The target is a phage tail assembly protein from Hyphomicrobiales.

Target sequence: MTAITLKRPVEFEGRTYSTLDIEEPTVGGIEAYEKAQASGATETAALVAMLVVETGWPEGALRKVRSSDFKVIAGALFPLAEPAGDTGA

Starting binder: SLLIELLKKRAEIWYEEAKKETDSAEEAADIVFSKLEELAKGMPEYADLARRYKNTAKRMLKESKESAEMKFRLLKIMVNHFVFMIELAQ

All structures and effects on binding here are computational predictions, not measurements.

## Trial 1: L88M

What does L88M, in the binder's fourth helix, do? Predicted binding stays about the same. Leucine rests against target K71, and the longer methionine also reaches S67, to no evident benefit. The starting design remains the incumbent.

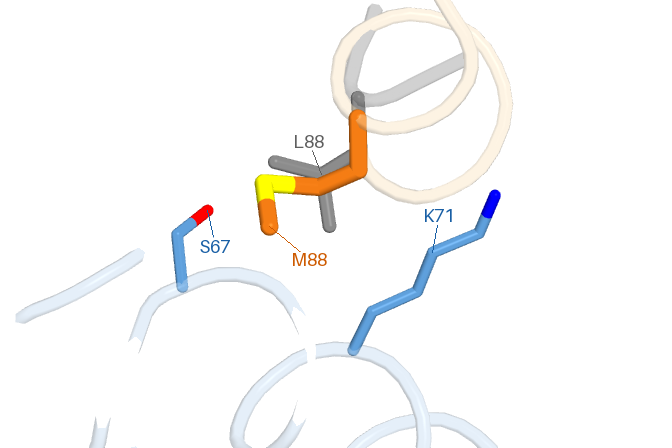
L88M beside target S67 and K71, with the old side chain gray, the new one orange and target residues blue. Only one of the repeated predictions is pictured each time, with dashes for its possible hydrogen bonds; only those that persist from model to model count as bonds in the text.

## Trial 2: R52L

How does R52L fare in the third helix? It is predicted to bind about as tightly as the incumbent and is not kept. Both side chains lie against target L80, suggesting that this contact needs no charge.

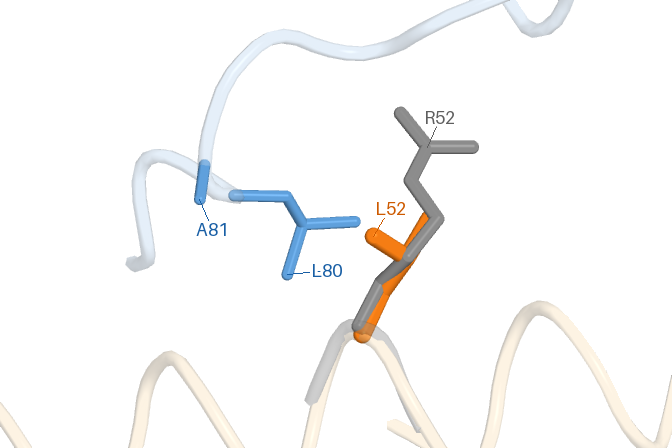
R52L with target L80 and A81.

## Trial 3: E66Y, M70L, F84S

What if E66Y, M70L and F84S come together? The design is predicted to bind much more weakly. In the binder's loop, Y66 gains a hydrogen bond to the backbone of target P25, but L70 loses target V27. Binder F84 covers target E43, T44, L47 and F70, whereas serine reaches only E43. Lost nonpolar contact is a plausible cause, though no replacement is isolated.

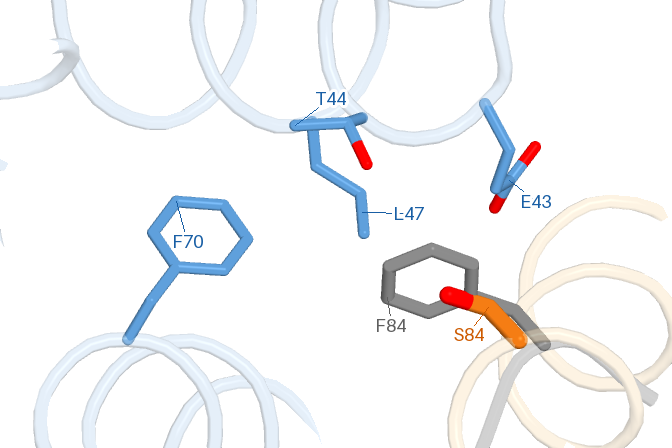
F84S with target E43, T44, L47 and F70.

## Trial 4: I77W

What happens with I77W in the fourth helix? This design is predicted to bind more tightly and becomes the incumbent. Isoleucine touches target I30, Y33 and F78. Tryptophan keeps these and extends to target P25, L47, M50 and L77, so its broad ring probably fills a hydrophobic pocket that isoleucine leaves partly empty. Binder Y53 and T56 also settle against target F78.

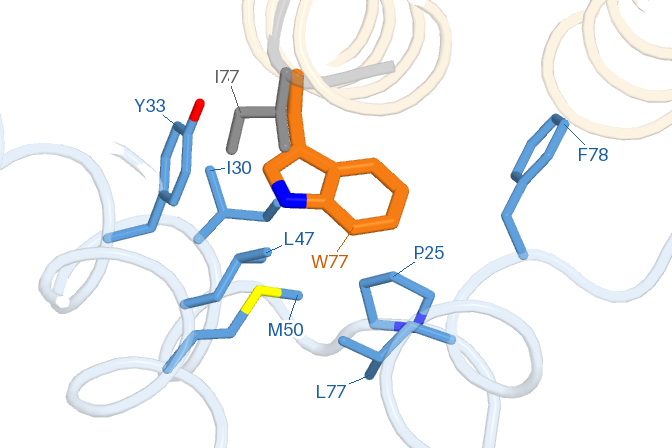
I77W among target P25, I30, Y33, L47, M50, L77 and F78.

## Trial 5: R73Y

What is the effect of R73Y, also in the fourth helix? Much weaker binding is predicted. Arginine forms a salt bridge with target E34, while tyrosine only leans against it, and binder M70 loses target I30. The missing charge pair is the likely cost.

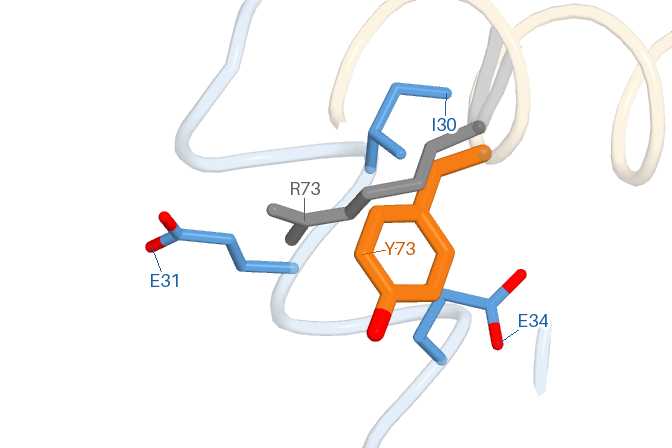
R73Y near target I30, E31 and E34.

## Trial 6: R52Q

Does R52Q make a difference? Predicted binding hardly changes, and the incumbent stays. In this model, arginine touches target L80, P83 and A84 and hydrogen bonds to the backbone of E82. Glutamine keeps only L80, so the other contacts appear dispensable.

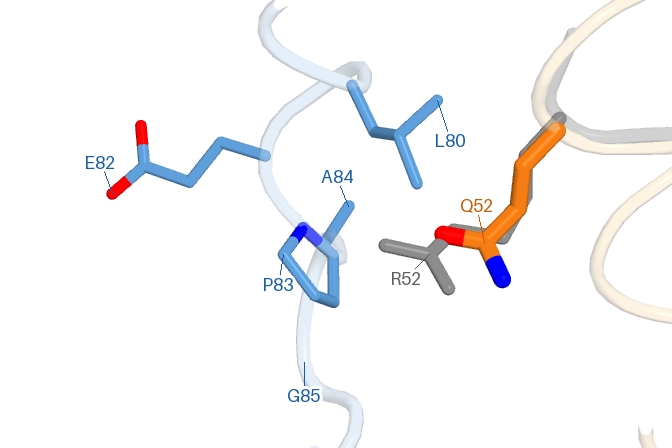
R52Q beside target L80, E82, P83 and A84.

## Trial 7: H81N

What follows from H81N in the fourth helix? The binder is predicted to bind far more weakly. Asparagine preserves histidine's hydrogen bond to the backbone of target A74, while binder F84 trades target T44 for A74 and binder M85 gains target K71. These shifts do not clearly explain the drop, though the shape of histidine's ring may matter.

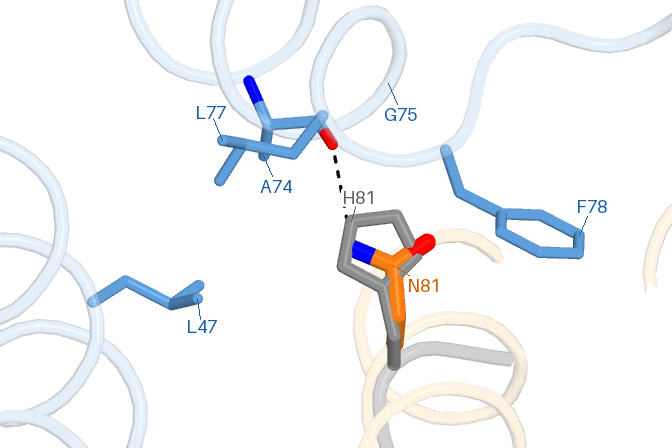
H81N with target L47, A74, G75, L77 and F78.

## Trial 8: A57I

How does the third helix respond to A57I? The prediction is for much weaker binding. Alanine only grazes target F78, while isoleucine presses against it. Despite the added contact, the branched side chain may crowd F78 or the binder's own helices.

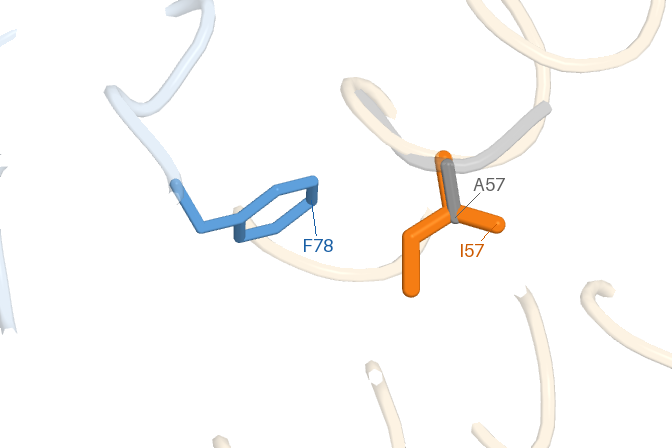
A57I next to target F78.

## Trial 9: R73N

What about R73N? It is predicted to bind far more weakly than the incumbent. Asparagine still touches target E34 but cannot form arginine's salt bridge. With a small neutral residue faring like bulky tyrosine, charge looks more important here than size.

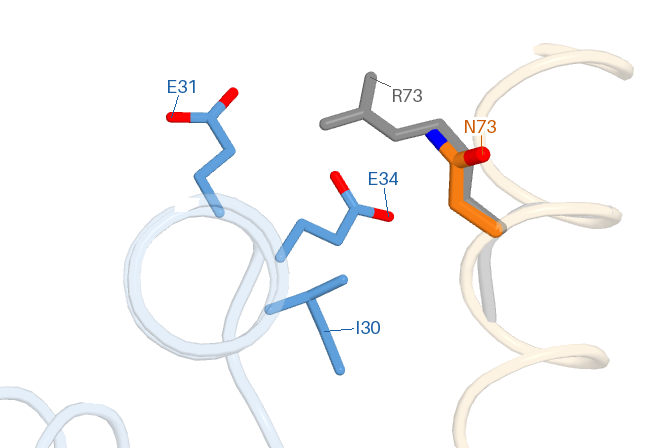
R73N near target I30, E31 and E34.

## Trial 10: T56S, M70F, V79L

What do T56S, M70F and V79L do together? Tighter binding is predicted, and all three are carried into the new incumbent. Like threonine, S56 touches target F78 and L80 and hydrogen bonds to the backbone of A81. Binder F70 covers target V27 and I30, as methionine does, and position 79 makes no lasting target contact either way. Binder L74 regains target P25. The aromatic ring may suit the nonpolar patch better, but no single replacement can be credited.

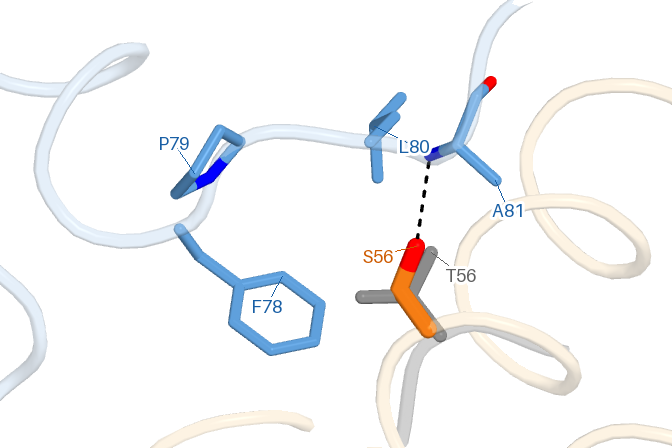
T56S with target F78, P79, L80 and A81.

## Trial 11: R52V, W77L, F84T

Where do R52V, W77L and F84T lead? The result is predicted to bind much more weakly. V52 keeps arginine's contact with target L80, but leucine at 77 no longer reaches target P25, L47 or L77. T84 merely brushes part of the surface that phenylalanine covers. Shrinking both aromatics probably leaves hydrophobic space unfilled, though their effects cannot be separated.

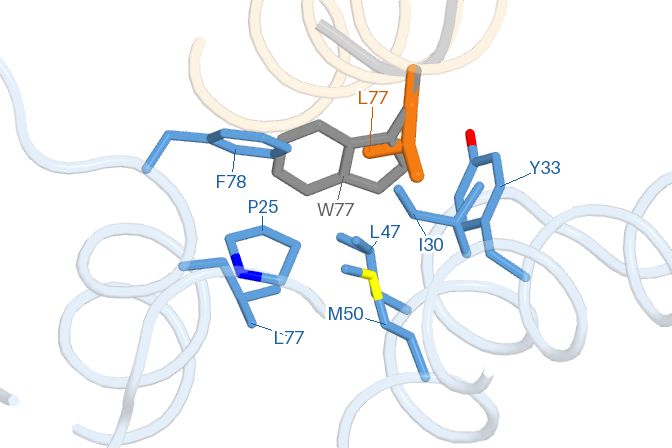
W77L among target P25, I30, Y33, L47, M50, L77 and F78.

## Trial 12: R52H, A57D, M78I

How does the combination of R52H, A57D and M78I compare? It is predicted to bind more weakly. H52 still meets target L80, and binder I78 still meets target F78. Unlike alanine, D57 sits firmly against F78, putting a charge beside a nonpolar ring. That may be the cost, but the trial does not isolate it.

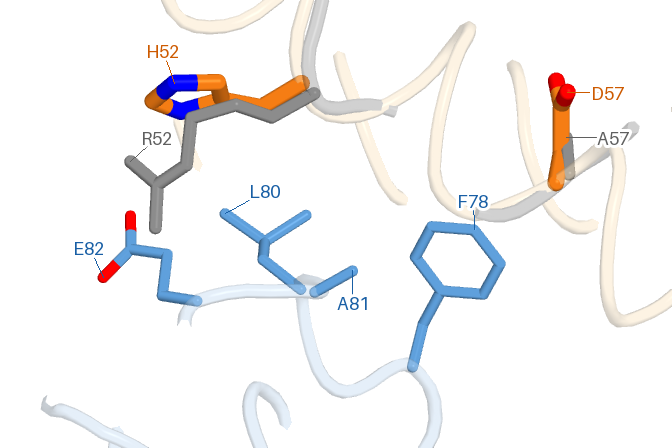
R52H and A57D with target F78, L80, A81 and E82.

## Trial 13: S56T, L74Y, W77L

What comes of S56T, L74Y and W77L? Predicted binding is far weaker. Y74 gains target F78 and a hydrogen bond to E24 but loses P25, while T56 loses F78 and the bond to the A81 backbone. Leucine at 77 again leaves target P25, L47 and L77 out of reach. Losing tryptophan is a likely contributor, although it never happens alone.

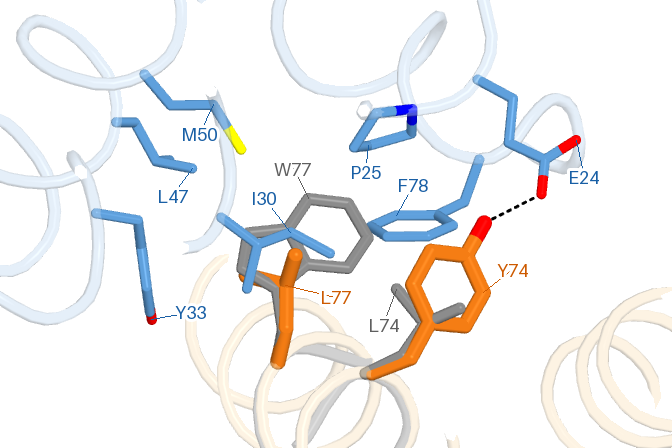
W77L and L74Y with target E24, P25, I30, Y33, L47, M50 and F78.

## Trial 14: L49I, F70Y, R73E

What changes with L49I, F70Y and R73E? The design is predicted to bind more weakly. Position 49, in the third helix, loses a faint contact with target L80, and Y70 keeps target V27 and I30. E73 turns the salt bridge with target E34 into a meeting of negative charges, and binder W77 loses target L47. The charge reversal is the likeliest cause, given the other replacements at 73.

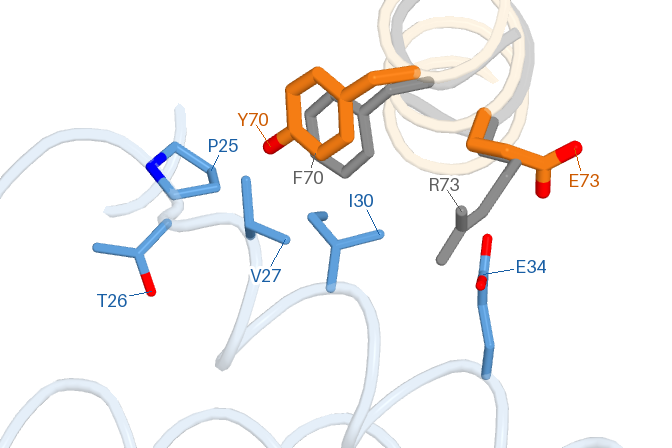
F70Y and R73E near target P25, T26, V27, I30 and E34.

## Trial 15: A57S

Does A57S alter anything? It is predicted to bind about as tightly, so the incumbent stands. Serine, like alanine, just skims target F78. Alongside the isoleucine and aspartate trials, this suggests a tight space suited to small residues.

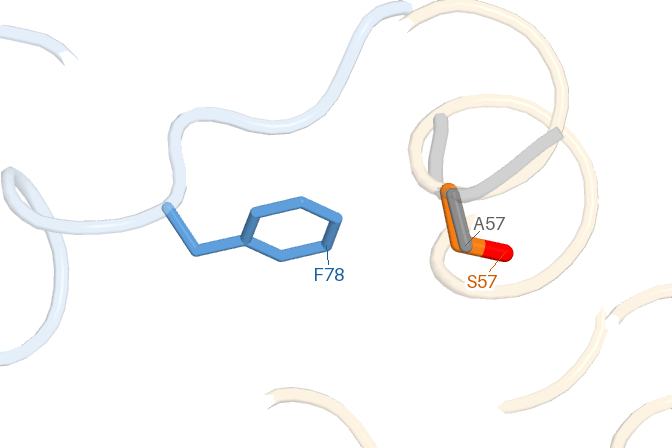
A57S next to target F78.

## Trial 16: R52Q, N80W, H81S

How do R52Q, N80W and H81S work out together? Binding is predicted to be much weaker. Q52 keeps target L80. W80 lies against target Y33 but lacks asparagine's hydrogen bond to it, and S81 loses histidine's bond to the backbone of target A74. Since R52Q alone makes little difference in an earlier incumbent, the fourth-helix replacements are the likelier cause.

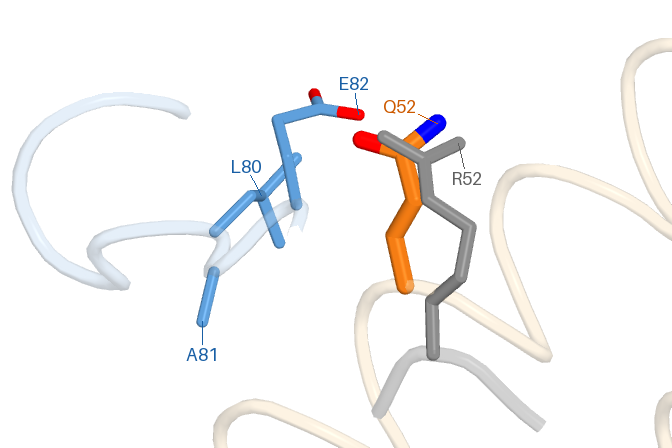
R52Q with target L80, A81 and E82.

## What does this target want?

The best design comes from trial 10 and carries T56S, M70F, I77W and V79L. It is predicted to bind much more tightly than the start, with a confidently modelled interface.

Final binder: SLLIELLKKRAEIWYEEAKKETDSAEEAADIVFSKLEELAKGMPEYADLARRYKNSAKRMLKESKESAEFKFRLLKWMLNHFVFMIELAQ

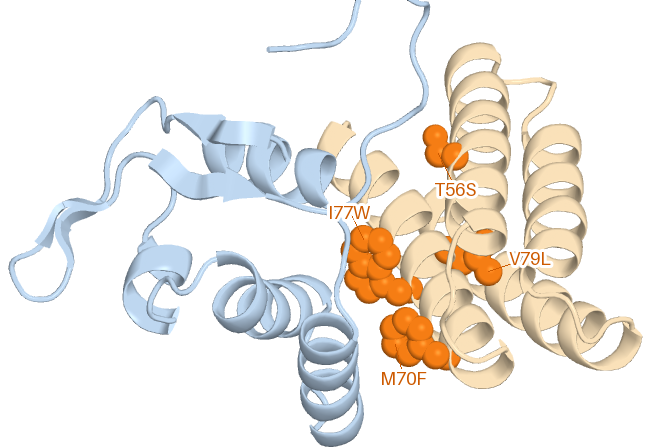
The whole final complex, with the target pale blue, the binder pale orange and side chains that differ from the start as orange spheres.

The predictions favor a fourth helix anchored by tryptophan at 77, filling the hydrophobic pocket around target I30, Y33, L47, M50 and F78. They also favor arginine at 73, paired with target E34, and histidine at 81, whose backbone hydrogen bond alone does not seem sufficient.

Evidence from combined replacements is less certain. It supports a large aromatic at 84 against target L47 and F70, phenylalanine at 70 over target V27 and I30, and keeping binder N80 for its hydrogen bond to target Y33.

In the third helix, the predictions favor a small, uncharged residue at 57, beside target F78. Position 52 accepts leucine or glutamine, and 88, in the fourth helix, accepts methionine. The changes to avoid are removing the positive charge at 73, replacing histidine at 81, enlarging 57 beyond serine, and probably shrinking 77 or 84.